The starting design is a nanobody that sits against the strands and a long loop of its target, a DUF2171 domain-containing protein from a Deltaproteobacteria bacterium.

Target sequence: MDNQDRPAPPAASAPADQFYRGRIVRLSSGRQSGVVQSYSTGREIPFAFAHVVVLGDKRRFDDLHIATEVAYDVSWTSSGLRISVMKILN

Starting nanobody: QVQLQESGGGLVMTGGSLRLSCAVSGRTSSILAIAWFRQAPGKEREFVSGMDLYDGGTYSADSVKDRFTISRDKTKNTVYLQMNSLKPEDTAVYYCAASRSGGPRALLLAEKYDYWGQGTQVTVSS

Predicted starting complex, target first:
């Protein structure tokens, strides 16, 4: 019996998500760099791992694989829009 | 650099409305967030409403979310705060601020904002 009594989603806080979300779509181990594709905008945002503030328990470049989900922030740099903060989720 | 100029403040009766404007000029393509903050006498500056220019989302503090609306006219590089159903506790100096950093959590944090306007006074009388 299917029903509509699924748990309500958590009430949104402002802002409800504390990071943007995306997945790794490219990696270069030699440059220790990569690209995140945003879930919400579809934008591809590059990063150089040495310049990213990494949060959480997984903190090494080798923890990243194609399709790894990340939480992230962005900032404008002289080279363009870049990932500034990353949390490696799964 | 980026310059912000607020306008539209003034004296209004309880229950009234005001529309604040923030004209944004300079290197505007590098801005990822624009927000309104306010500061009442003797209180800390607090977030009111903000616009995330990375994903287009808007957010407002719980105390104002049913009464205040943030919007943008992209052709004029102007951000607005429509304030309805005003109360005496809304009395404050309102500041427009802009940031080169983007993130949903950072949008609420005054220390993440790089550019600030001079402020415009809003006074709500009984």
């Amino acid at each position: 019996m299917d029903n509509q009594d699924r748990p309500a989603p958590p009430a949104a806080s402002a802002p409800a998500d504390q990071f943007y979300r995306g997945r790794i779509v490219r990696l270069s181990s030699g440059r220790q760099s990569g690209v995140v594709q945003s879930y919400s905008t579809g934008r591809e945002i590059p990063f150089a791992f040495a310049h990213v503030v990494v949060l959480g328990d997984k903190r090494r470049f080798d923890d990243l694989h194609i399709a790894t989900e990340v939480a992230y922030d962005v900032s404008w740099t002289s080279s363009g829009l870049r990932i500034s903060v990353m949390k490696i989720l799964n | 650099q980026v310059q912000l100029q607020e306008s539209g403040g003034g004296l209004v009766m309880t229950g009234g409305s005001l529309r604040l404007s923030c004209a944004v000029s300079g290197r505007t393509s590098s801005i990822l967030a624009i927000a309104w903050f306010r500061q009442a006498p003797g209180k800390e500056r607090e977030f009111v409403s903000g616009m995330d220019l990375y994903d287009g989302g808007t957010y407002s503090a719980d105390s104002v979310k049913d009464r205040f609306t943030i919007s943008r006219d992209k052709t004029k590089n102007t951000v607005y705060l429509q304030m309805n159903s005003l109360k005496p506790e809304d009395t404050a100096v309102y500041y427009c601020a802009a940031s080169r950093s983007g993130g949903p959590r950072a949008l609420l944090l005054a220390e993440k904002y790089d550019y600030w306007g001079q402020g415009t006074q809003v006074t709500v009388s009984s």

The structures here are computed models, and every verdict on binding is a prediction drawn from them, not a measurement. Numbering runs sequentially along each chain rather than following an antibody scheme.

The binder's CDR1 rests on the target strand from V74 to W76. In CDR2, D52 hydrogen-bonds to target Y20, and Y54 lies among target Y20, R43, Y72, V74 and L81. CDR3 makes backbone hydrogen bonds to target Y20, V74 and W76 and reaches the loop from A14 to F19. Each variant is built on the best design so far, called the template, and compared with it.

What does S30F + Y54M, in CDR1 and CDR2, do?

Result: The pair is predicted to be harmless, and the template stays. F30 keeps serine's contact with target W76 and adds a backbone hydrogen bond. M54 retains only Y20 of the tyrosine's target partners, while binder R105 gains a salt bridge to target D73. Gains may offset losses, but the edits cannot be judged separately.

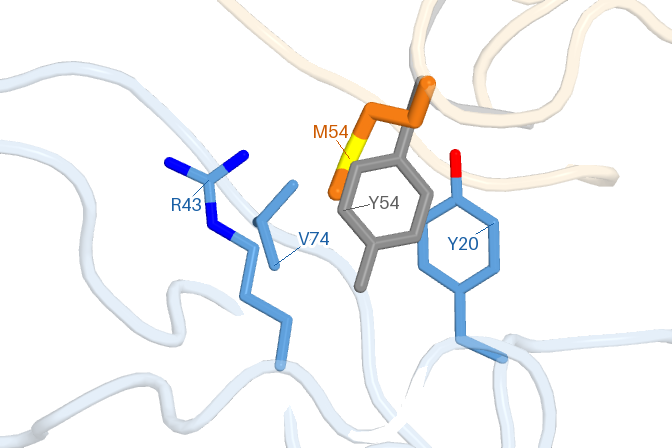
Y54M near target Y20, R43 and V74, with the old side chain gray, the new one orange and target residues blue. Here and below, any dashes link polar atoms that lie close in one sampled model; some don't hold up in repeat predictions, and the text doesn't count them.

How does R105F fare in CDR3?

Result: The prediction is harmless, so the template stands. Arginine touches target Q18, whereas phenylalanine, in a shifted pose, meets target L55, A71, Y72, D73, V85 and K87. Binder L32 and Y54 each lose part of their contact, which may cancel the benefit of the ring's new surface.

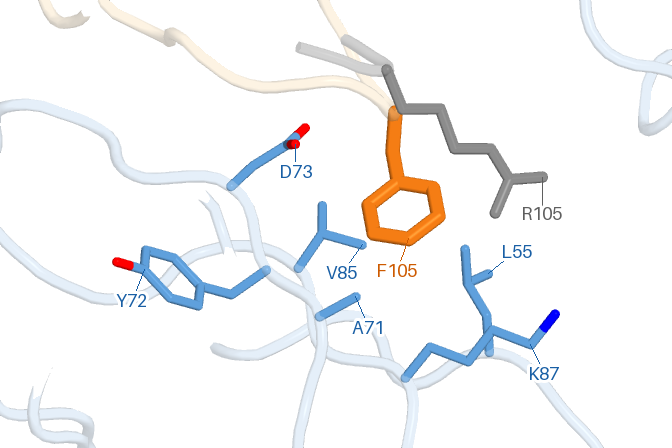
R105F with target L55, A71, Y72, D73, V85 and K87.

And P104I, one position earlier?

Result: This edit is predicted to be harmful and is dropped. Isoleucine keeps proline's contacts with target Q18, F19 and Y20, but both it and binder Y59 lose target P15. Proline's ring restricts the backbone and may hold CDR3 in a shape that suits the target loop.

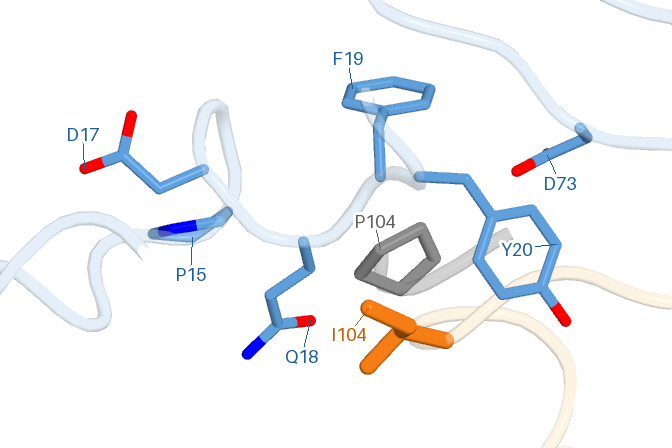
P104I beside target P15, Q18, F19 and Y20.

What follows from D52P + G103A, in CDR2 and CDR3?

Result: The pair is predicted to be very harmful and is discarded. In the template, the D52 side chain and G103 backbone both hydrogen-bond to target Y20; the variant cannot be placed reliably. Proline lacks aspartate's bonding group, and alanine is bulkier and less flexible than glycine, so either could be responsible.

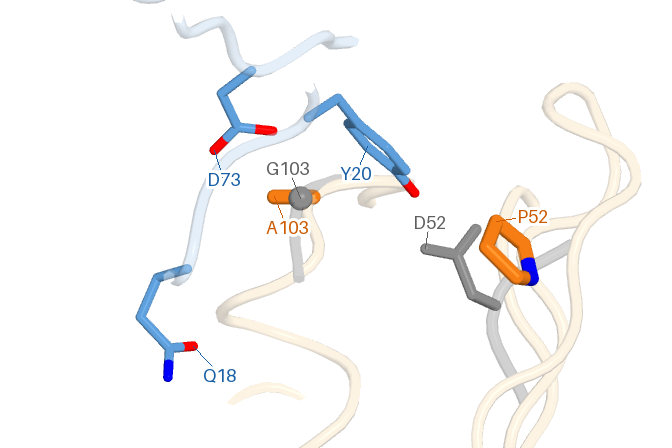
D52P + G103A with target Q18, Y20 and D73.

Does L108M, later in CDR3, change anything?

Result: It is predicted to be harmless, leaving the template in place. Leucine leans on target A14 and P15, while the more flexible methionine finds no lasting partner. That contact seems to contribute little.

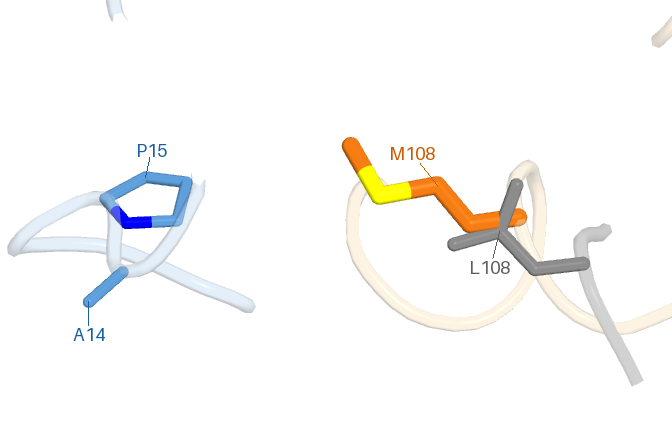
L108M near target A14 and P15.

What about D52N + G103F, in CDR2 and CDR3?

Result: Very harmful is the prediction, and the pair is dropped. The template's bonds to target Y20 give way to an uncertain placement. Asparagine preserves aspartate's size but not its charge, and phenylalanine needs far more room than glycine. Neither position is edited alone, so the cause stays unresolved.

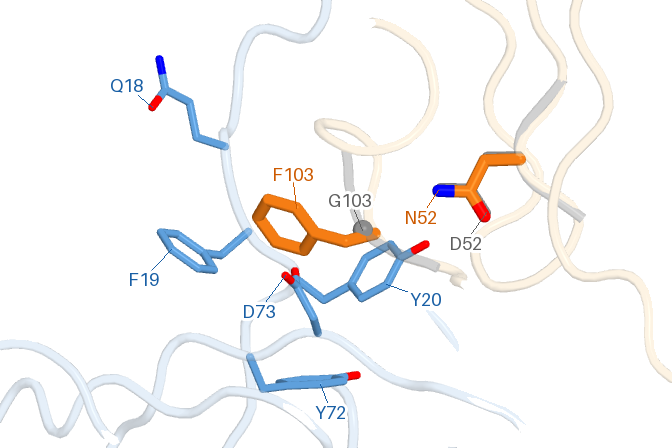
D52N + G103F laid onto the template's pose, with target Q18, F19, Y20, Y72 and D73.

Where does D55N + P104R, also in CDR2 and CDR3, lead?

Result: The combination is predicted to be harmful and is not kept. Binder N55, like the aspartate, only grazes target Y20, S40 and T41. The pose moves, and R104 meets target D17, F19 and D73 but gives up P15, Q18 and Y20. Losing proline is a plausible cause, given P104I, though D55N may contribute.

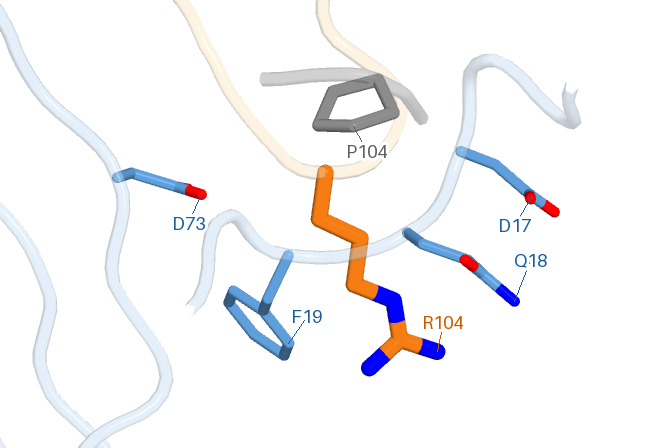
P104R with target D17, Q18, F19 and D73.

How do the neighboring CDR2 edits Y54F + D55A turn out?

Result: Together they are predicted to be helpful, and this variant becomes the template. F54 gives up tyrosine's hydrogen bond to target Y72 but keeps its packing partners and adds target T41 and I45. A55 settles against target Y20, and binder R105 forms a salt bridge with target D73. Removing a hydroxyl and a charge may suit this largely hydrophobic patch, although neither edit can take the credit alone.

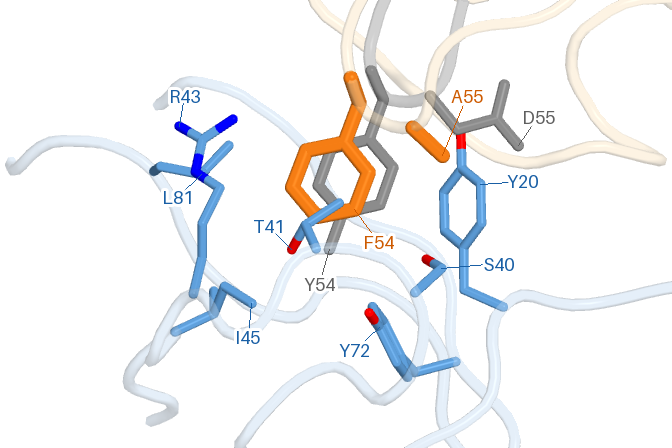
Y54F + D55A with target Y20, S40, T41, R43, I45, Y72 and L81.

What happens with L108F in CDR3?

Result: The edit is predicted to be harmless and is not adopted. Leucine, now against target P15 and A16, becomes a ring touching S13 and P15. As with methionine, the exact hydrophobic shape seems to matter little.

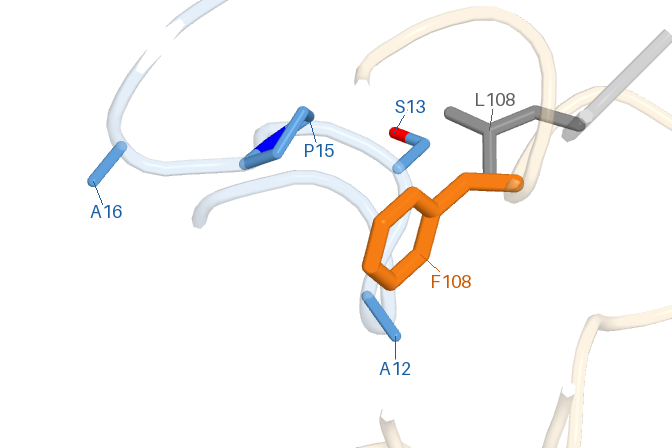
L108F along target A12, S13, P15 and A16.

What does A106L do in the same loop?

Result: It is predicted to be helpful and joins Y54F + D55A in the template. Alanine has no consistent target partner, but leucine reaches target D73. Leucine cannot pair with that residue's charge, so the gain probably comes from added surface contact.

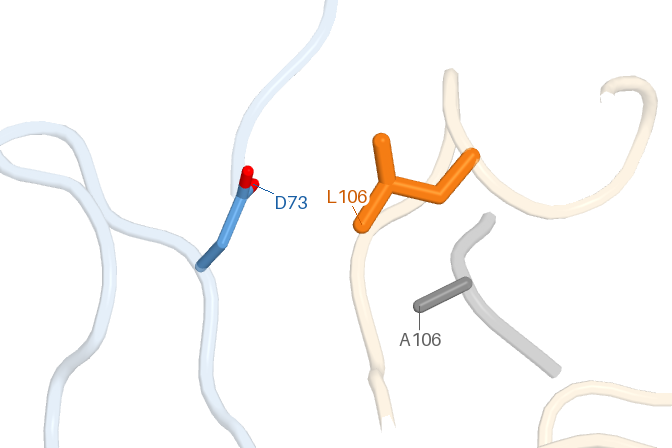
A106L beside target D73.

Does S30T make a difference in CDR1?

Result: The prediction is harmless, with no change of template. Serine and threonine both rest against target W76, and the extra methyl group brings no new partner.

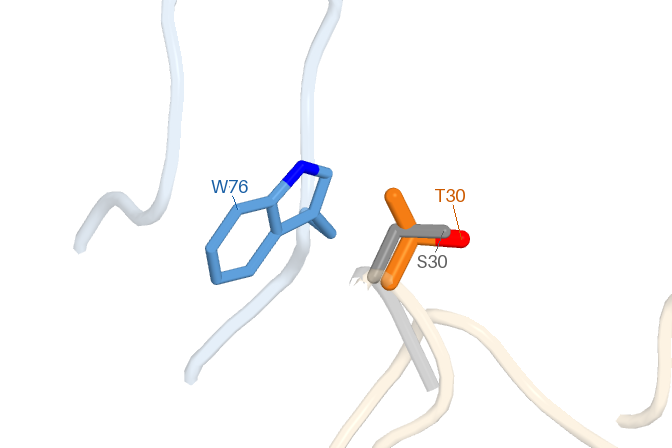
S30T next to target W76.

How is G102A received in CDR3?

Result: This edit is predicted to be harmless and is not carried forward. The backbone hydrogen bond to target V74 survives, the methyl group touches target Y20, and binder S101 gains a hydrogen bond to target S75. The contacts do not explain why these additions bring no predicted benefit.

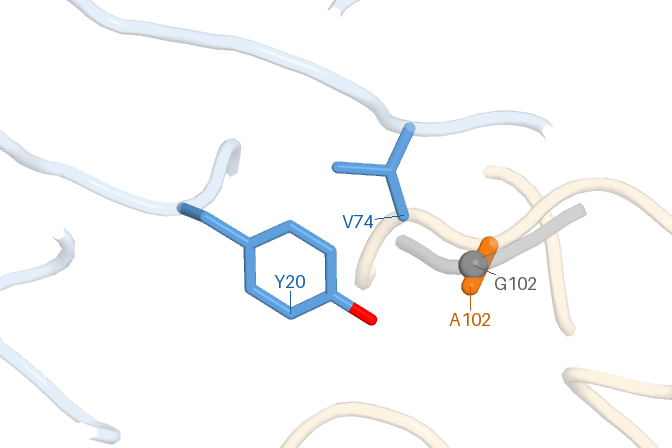
G102A with target Y20 and V74.

What comes of S29N in CDR1?

Result: It is predicted to be harmless, and the template holds. Both polar side chains merely brush target W76, so the position is probably too peripheral for this swap to matter.

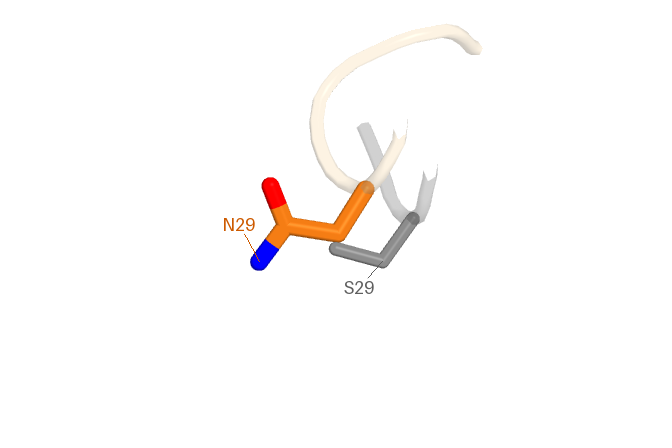
S29N, with no target residue close enough to be drawn.

What if S30T + G102A are made together?

Result: The pair is predicted to be harmless and is not kept. T30 stays on target W76, while A102 again holds the bond to target V74 and touches Y20. Combining them reveals no hidden advantage.

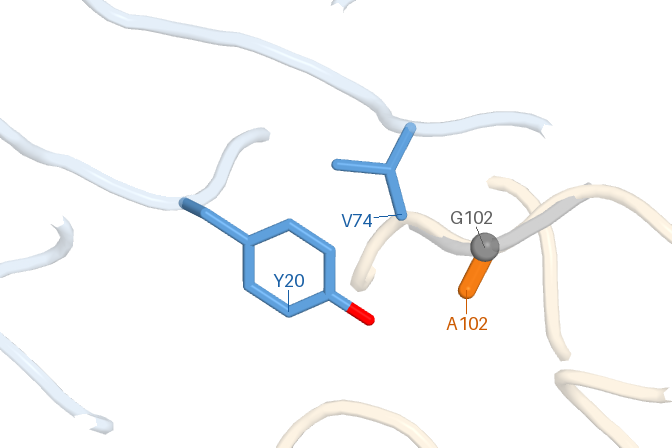
G102A in the paired variant, with target Y20 and V74.

What is the effect of Y59T in CDR2?

Result: Harmless is the prediction, so the template remains. Tyrosine touches target A14, but the shorter threonine has no stable contact. The pose shifts, and binder framework residue D62 loses its hydrogen bond to target S13, suggesting that this edge of the interface is dispensable.

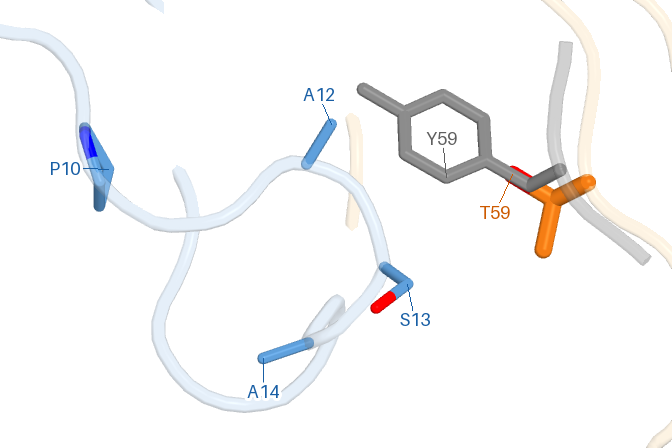
Y59T near target P10, A12, S13 and A14.

How does R100M play out in CDR3?

Result: The edit is predicted to be harmless and is not adopted. Methionine loses arginine's packing against target W76 but keeps the backbone hydrogen bond to it. The main chain, which both residues share, seems to matter more here than the charge.

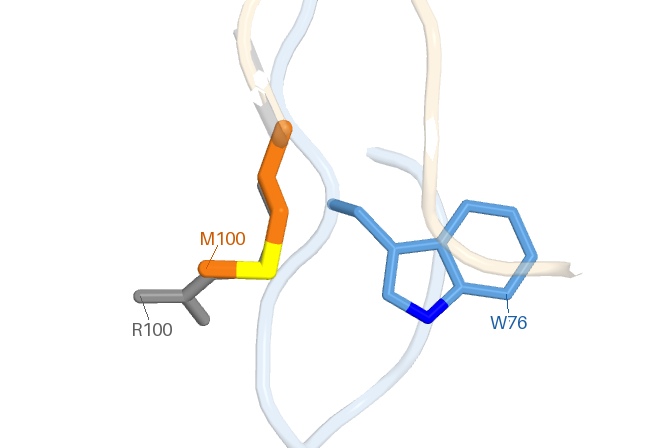
R100M beside target W76.

The best design carries Y54F + D55A + A106L. It is predicted to bind far better than the starting design, and its interface is modeled with confidence.

Final nanobody: QVQLQESGGGLVMTGGSLRLSCAVSGRTSSILAIAWFRQAPGKEREFVSGMDLFAGGTYSADSVKDRFTISRDKTKNTVYLQMNSLKPEDTAVYYCAASRSGGPRLLLLAEKYDYWGQGTQVTVSS

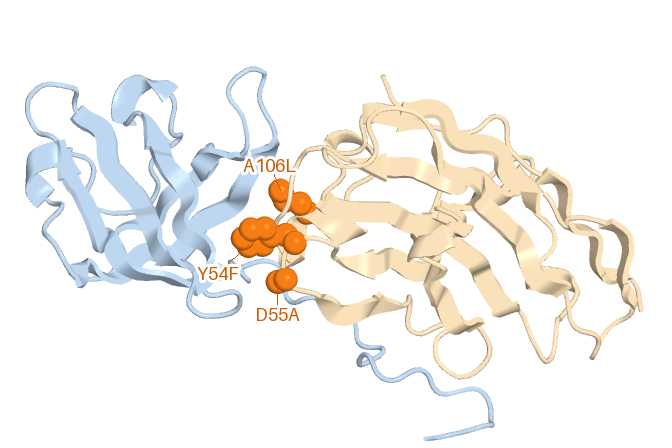
The final complex, with the target pale blue, the binder pale orange and the changed side chains as orange spheres.

The predictions favor a binder that surrounds target Y20 and follows the V74 to W76 strand with backbone hydrogen bonds from positions 100 and 102. They favor phenylalanine at binder position 54, in the patch formed by target Y20, T41, R43, I45, Y72, V74 and L81, together with a small nonpolar alanine at 55. Near target D73 they favor leucine at binder position 106. Binder R105 forms a salt bridge there too, though phenylalanine is tolerated in its place in the starting design.

The binder residues to preserve are P104, against target Q18, F19 and Y20, and the D52 and G103 pair that hydrogen-bonds to Y20. Avoid replacing the proline or changing that pair together, since every such variant is predicted to be harmful. Binder positions 29, 30, 59, 100, 102 and 108 accept the side chains tried, but with no predicted gain.